The starting design was a 72-residue minibinder that lay against a largely helical surface of its target, an HpcH/HpaI aldolase from Alphaproteobacteria (the sequence may represent one domain). All structures and outcomes described here were computed, and no affinity measurement supports them.

Target sequence: MSTFNKREEGFENKFAHDEELRFKANARRNKLLGLWAAEKLGLSGDKAEDYAKEVVRADFEEPGHEDVFRKIRGDFDAAGVDQSDHQIRRTMDELLQTAVQQIQTGG

Starting design: SERLRREIRQTRFEMRVLKRRYQHHAAKYDALRARGDDGPEARRLAAIMDRIYRKVMQKKAILTLLEEELAQ

Modelled complex:
Amino acid sequence: MSTFNKREEGFENKFAHDEELRFKANARRNKLLGLWAAEKLGLSGDKAEDYAKEVVRADFEEPGHEDVFRKIRGDFDAAGVDQSDHQIRRTMDELLQTAVQQIQTGG
Amino acid sequence: SERLRREIRQTRFEMRVLKRRYQHHAAKYDALRARGDDGPEARRLAAIMDRIYRKVMQKKAILTLLEEELAQ
Repeated sequence: MSTFNKREEGFENKFAHDEELRFKANARRNKLLGLWAAEKLGLSGDKAEDYAKEVVRADFEEPGHEDVFRKIRGDFDAAGVDQSDHQIRRTMDELLQTAVQQIQTGG
Repeated sequence: SERLRREIRQTRFEMRVLKRRYQHHAAKYDALRARGDDGPEARRLAAIMDRIYRKVMQKKAILTLLEEELAQ
């Protein structure tokens, strides 16, 4: 009997705790990354929060989260933001570490 | 905030819809697998199920972020 053939509770109970934490860390990382990028784009307040939601929603779980990188790269290019590919990728890695720490300390 | 509560309700609704769609495809997949059928249809259903699973897990993670924000 598969996880997905049971009730919604059974659906979740079948998947490893570590995989659930991975999705949580990625979502939190994308929110942090979105806020960082919003600052570079000159966005603040509600506009920064809306942009962060766009970044969170851009992640379709491509290898290396390339869909997220491409969104940030594209938005930076369109706005003339001077951040290199290496700076963006380093920030993505650093913010993932931050997101993991936040989840482990109970958020 | 009322906007945040609305987003949470919408996300939960979307998750329920996705979980029901998953169960629909899983029933077909399980029937094929029960007779040892690993052919193209079984692989197609597995791919659909995996895509839906990833969407549900992403929305669950988003829901956690929204609920944390509401609790502040």

The binder's second helix supplied most of the interface. Its Met57 and Ala61 rested on target Phe23, Ile62 on target Val56, and Leu65 on target Ala27, Arg28 and Lys31, while Lys60 and Glu68 formed salt bridges with target Glu20 and Arg28. From the first helix, Arg3 and Glu7 paired with target Asp50 and Lys53. Each mutant was compared with the reference, meaning the best design up to that point.

## Lysine at 23

Lysine in place of Gln23 left predicted affinity about the same. This first-helix glutamine had no stable partner, and the lysine only grazed target Glu8. New packing of binder Tyr22 on target Arg7 and binder Thr64 on target Lys24 brought no evident benefit, and the swap was not kept.

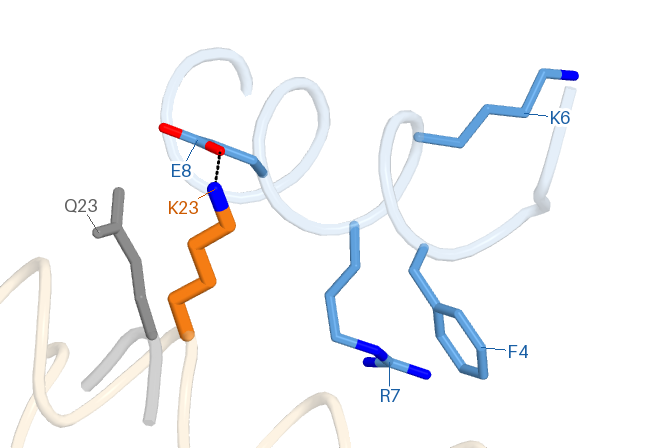
Lysine (orange) in place of Gln23 (gray), with target Phe4, Lys6, Arg7 and Glu8 in blue. The close-ups each come from a single predicted structure, whose polar contacts are dashed; a bond that most other predictions lack is treated as absent in the text.

## Phenylalanine at 53

Phenylalanine in place of Tyr53 was predicted to be harmless, but was not adopted. On the second helix, the tyrosine had leaned on target Glu19, whereas phenylalanine settled against target Phe11, Lys14 and Phe15. The hydroxyl therefore seemed dispensable when an aromatic ring remained.

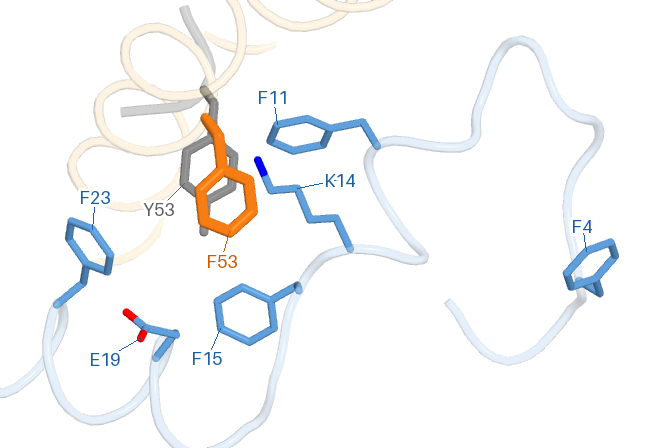
Phenylalanine in place of Tyr53, with target Phe11, Lys14, Phe15 and Glu19.

## Glycine at 69

With glycine in place of Glu69, predicted affinity decreased. The glutamate had made no lasting target contact and the mutant could not be placed reliably, so contacts did not explain the loss. Glycine's flexibility may have loosened the end of the second helix.

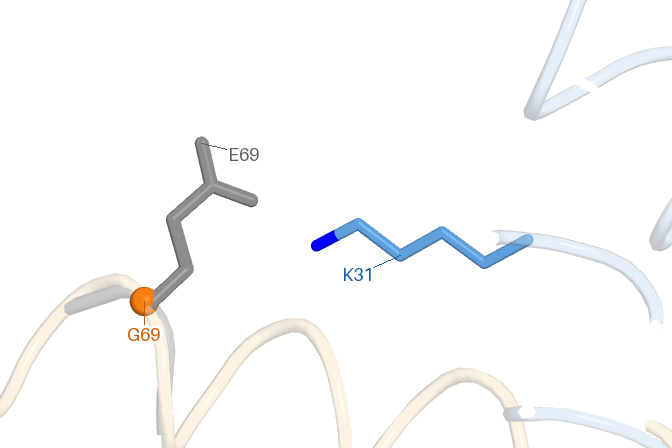
Glycine in place of Glu69, overlaid on the reference pose with target Lys31.

## Leucine at 53

Leucine in place of Tyr53 was predicted to be very harmful. Where tyrosine had met target Glu19, the mutant gave no dependable binding geometry. Since phenylalanine had been tolerated, the position probably needed a broad, flat ring, for which a branched hydrophobic side chain was a poor substitute.

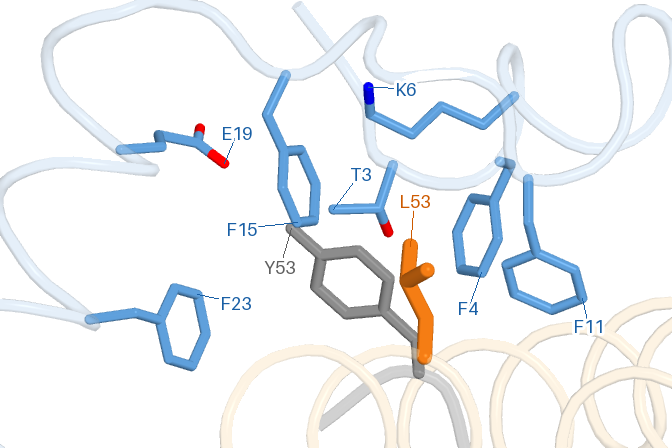
Leucine in place of Tyr53, with target Phe4, Phe11, Phe15, Glu19 and Phe23.

## Aspartate at 7

Aspartate in place of Glu7 was level with the reference by the score. The shorter acid preserved the salt bridge to target Lys53. The binder shifted, and its Arg3 and Glu69 gained bridges to target Asp46 and Lys31, but the starting design remained the reference.

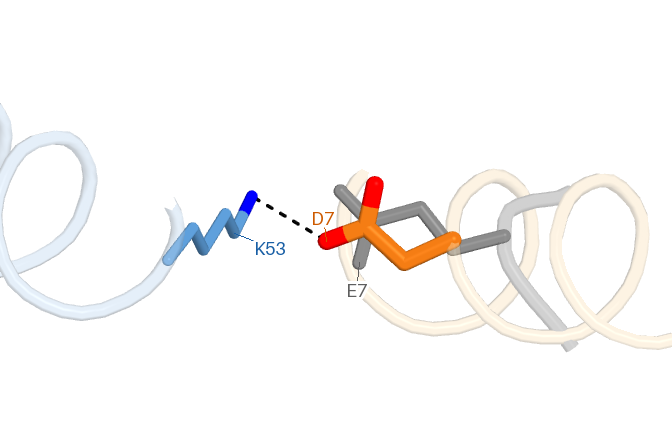
Aspartate in place of Glu7, with target Lys53.

## Tyrosine at 65

The mutant with tyrosine in place of Leu65 was inferior by the score. Leucine had fitted against target Ala27 and the long side chains of Arg28 and Lys31. The larger ring may have been too bulky there, although the mutant's placement was too uncertain to confirm this.

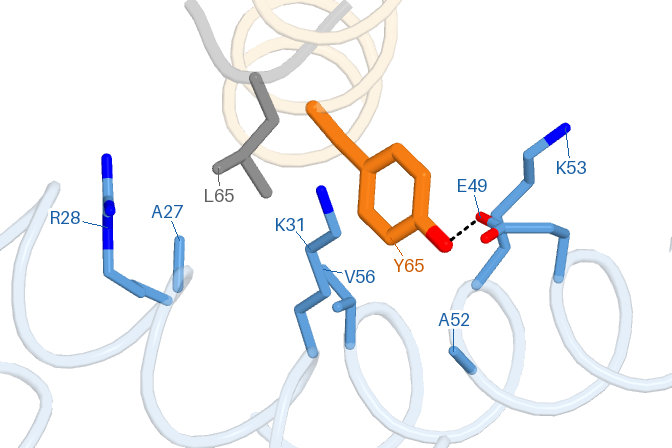
Tyrosine in place of Leu65, with target Ala27, Arg28, Lys31 and Val56.

## Glycine at 58, alanine at 65

Glycine in place of Gln58, together with alanine in place of Leu65, decreased predicted affinity. The glutamine had hydrogen-bonded to the backbone of target Asp59, and alanine would cover less of the patch around target Ala27 than leucine. No reliable complex emerged, and either truncation could have been responsible.

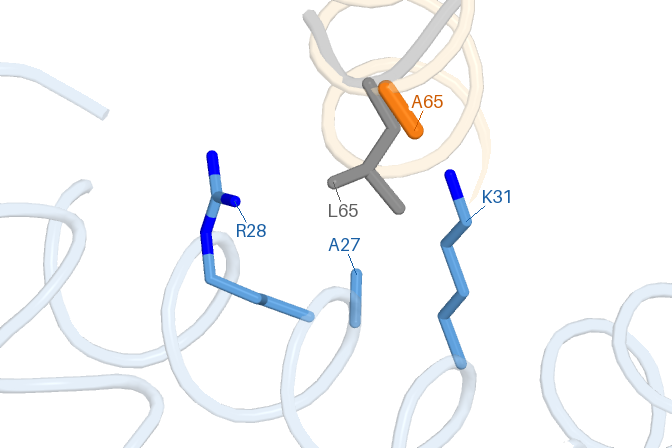
Alanine in place of Leu65, overlaid on the reference pose with target Ala27, Arg28 and Lys31.

## Glycine at 58, lysine at 68

Combining glycine in place of Gln58 with lysine in place of Glu68 was predicted to be harmful. The pair removed the side chain bonded to target Asp59 and put a positive charge where an acid had paired with target Arg28. The pose was uncertain, and the two effects could not be separated.

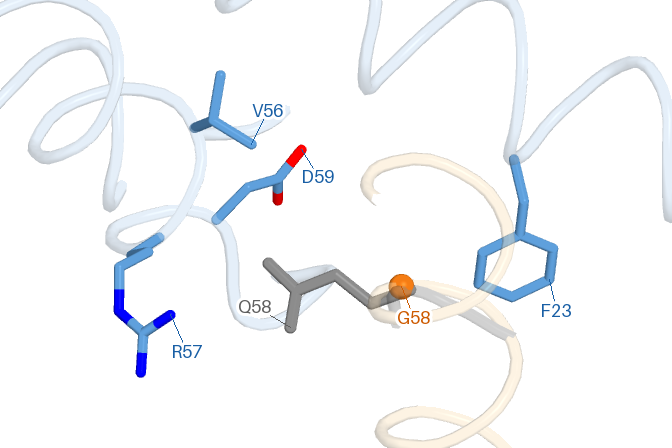
Glycine in place of Gln58, overlaid on the reference pose with target Phe23, Val56, Arg57 and Asp59.

## Aspartate at 65

Aspartate in place of Leu65 proved inferior by the score. An acid might seem suited to target Arg28 and Lys31, yet no convincing pose replaced leucine's packing there. Taken with the tyrosine mutant, this suggested a preference for a nonpolar side chain of moderate size.

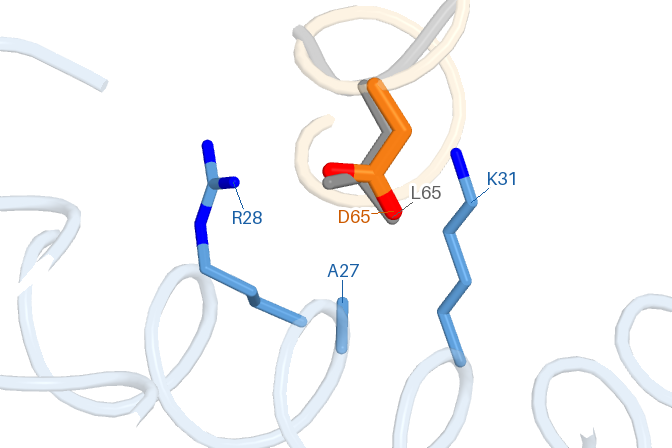
Aspartate in place of Leu65, overlaid on the reference pose with target Ala27, Arg28 and Lys31.

## Methionine at 22

Methionine in place of Tyr22 made little difference to predicted affinity. Both side chains lay against target Phe4, so a flexible nonpolar group apparently served as well as the ring. Binder Thr64 also gained contact with target Lys24, but the swap was not carried forward.

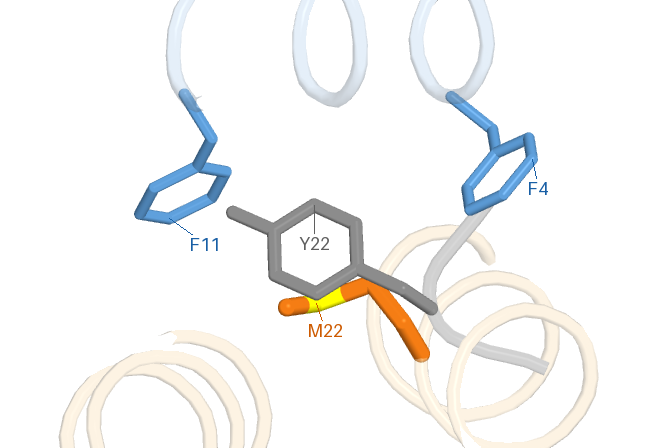
Methionine in place of Tyr22, with target Phe4 and Phe11.

## Aspartate at 23

With aspartate in place of Gln23, predicted affinity increased, and this mutant became the reference. Neither residue held a steady target contact, leaving no direct explanation. The binder did shift, bringing its Val56 against target Phe4 and adding packing between its Glu7 and target Lys53, so the benefit may have come from the altered seating.

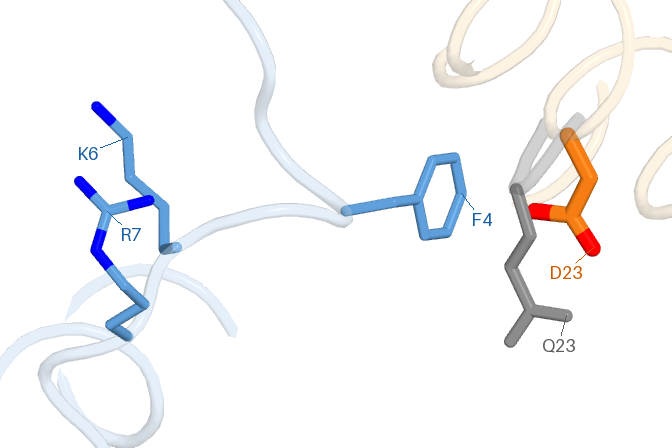
Aspartate in place of Gln23, with target Phe4, Lys6 and Arg7.

## Tyrosine at 3, leucine at 53

Tyrosine in place of Arg3 and leucine in place of Tyr53 gave a mutant far inferior by the score. Arg3 had bridged to target Asp50, though near the like charge of target Lys53, and the reference's Tyr53 now rested on target Phe4. The mutant had no trustworthy pose. Leucine had been very damaging alone, so the contribution of position 3 remained unknown.

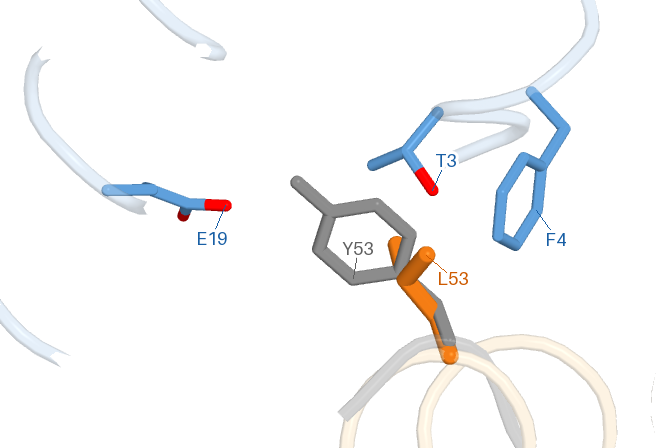
Leucine in place of Tyr53, overlaid on the reference pose with target Thr3, Phe4 and Glu19.

## Lysine at 61

Lysine in place of Ala61 sharply decreased predicted affinity. The alanine's methyl group had been tucked against target Phe23 and Lys24, and the mutant could not be positioned with confidence. A long, charged side chain probably lacked room and may also have been repelled by that target lysine.

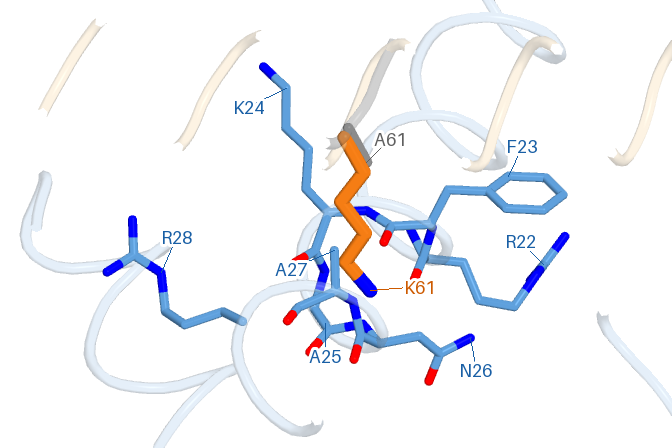
Lysine in place of Ala61, overlaid on the reference pose with target Phe23, Lys24, Ala27 and Arg28.

## Leucine at 59, glutamate at 64

Leucine in place of Lys59 and glutamate in place of Thr64 were together predicted to be helpful, and both joined Asp23 in the reference. Lys59 had sat near the positive charge of target Arg57, which the neutral leucine only brushed. Thr64 had scarcely reached target Lys24, whereas glutamate formed a salt bridge with it, despite lying close to target Glu20. Both swaps plausibly improved the charge match, but neither was tested alone.

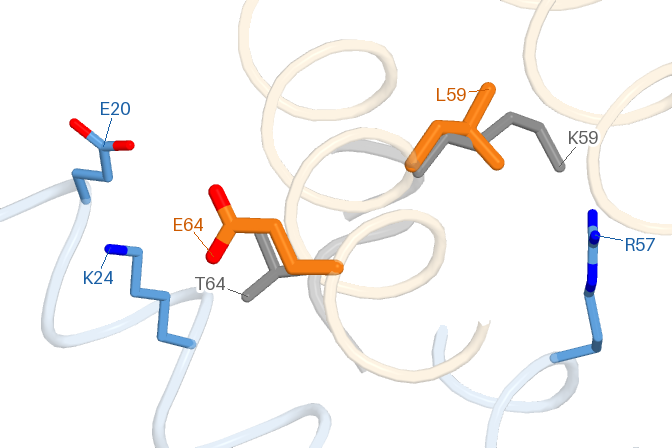
Leucine in place of Lys59 and glutamate in place of Thr64, with target Glu20, Lys24 and Arg57.

## Threonine at 56, lysine at 68

With threonine in place of Val56 and lysine in place of Glu68, predicted affinity decreased greatly. The first swap put a hydroxyl where valine had met target Phe4, and the second reversed the charge that had paired with target Arg28. No credible pose was obtained, and either change, or both, could have accounted for the loss.

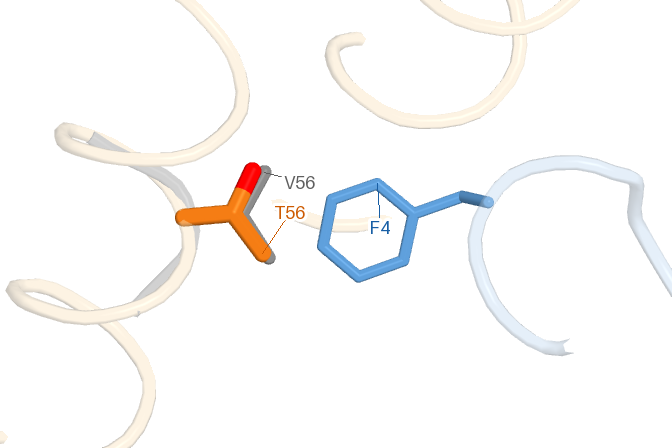
Threonine in place of binder Val56, overlaid on the reference pose with target Phe4.

## Asparagine at 30

Asparagine in place of Asp30 was predicted to be harmless, and the reference stood. Acid and amide alike only skimmed target Thr3, suggesting that charge mattered little at this first-helix position. An added contact between binder Tyr53 and target Glu8 gave no apparent advantage.

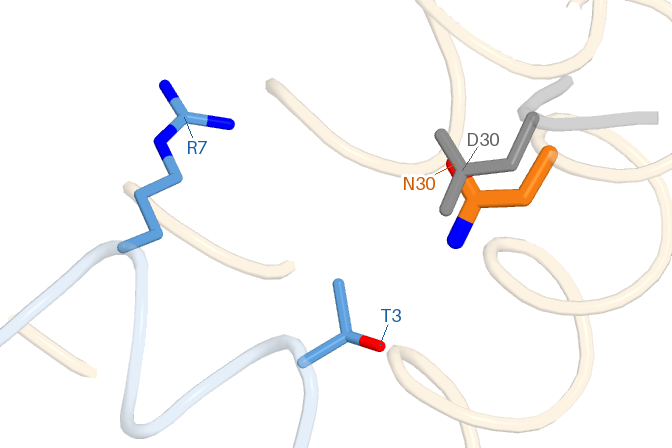
Asparagine in place of Asp30, with target Thr3 and Arg7.

## Isoleucine at 49

With isoleucine in place of Met49, predicted affinity held steady, and the swap was set aside. Each residue made only glancing contact with target Arg7, so this second-helix position was probably too peripheral for the change in shape to matter.

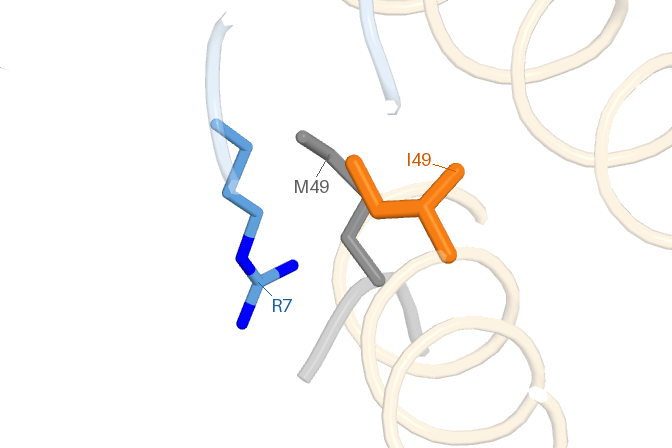
Isoleucine in place of Met49, with target Arg7.

## Phenylalanine at 62

Phenylalanine in place of Ile62 was superior by the score and was retained. Isoleucine had touched target Val56 and Arg57, and the ring extended this packing to target Lys53 and Phe60. Binder Gln58 and Leu59 also came against target Phe60, while binder Glu7 gained a salt bridge to target Arg57. These gains apparently outweighed losing the hydrogen bond from binder Thr11 to target Arg57 and the contact of binder Ala61 with target Lys24.

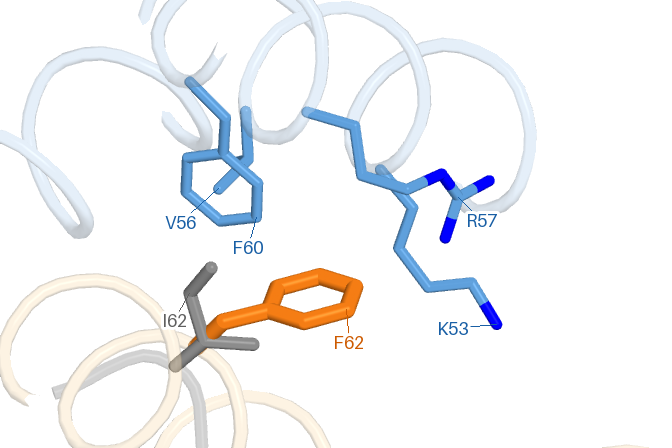
Phenylalanine in place of Ile62, with target Lys53, Val56, Arg57 and Phe60.

## The resulting design and the target's preferences

The best design of the series carried Asp23, Leu59, Phe62 and Glu64. It was far superior to the start by the score, and its interface was modelled with confidence.

Final design: SERLRREIRQTRFEMRVLKRRYDHHAAKYDALRARGDDGPEARRLAAIMDRIYRKVMQLKAFLELLEEELAQ

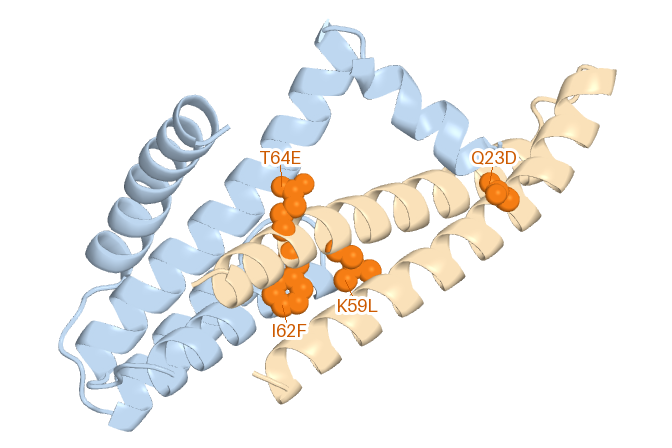
The whole final complex, with the target pale blue, the binder pale orange and side chains that differ from the start as orange spheres.

The predictions favored a hydrophobic face along the binder's second helix, with size matched to each site. This meant an aromatic ring at 53 against target Phe4 and Phe11, another at 62 reaching target Phe60, a small residue at 61, and leucine at 65 beside target Ala27. Binder Val56 and Met57 completed the face. On the first helix, position 22 accepted tyrosine or methionine, and in the final model Asp23 hydrogen-bonded to target Ser2 and the backbone of Thr3 and Phe4, as might suit an acid at the start of a target helix.

Around this core, the predictions favored complementary charges: binder acids at 7, 64 and 68 facing target Lys53, Lys24 and Arg28, binder Lys60 facing target Glu8 and Glu20, and probably a neutral residue at 59. They argued against leucine at 53, lysine at 61, tyrosine or aspartate at 65, and glycine at 69. Glycine at 58 and lysine at 68 also appeared best avoided, although they were tested only in paired swaps.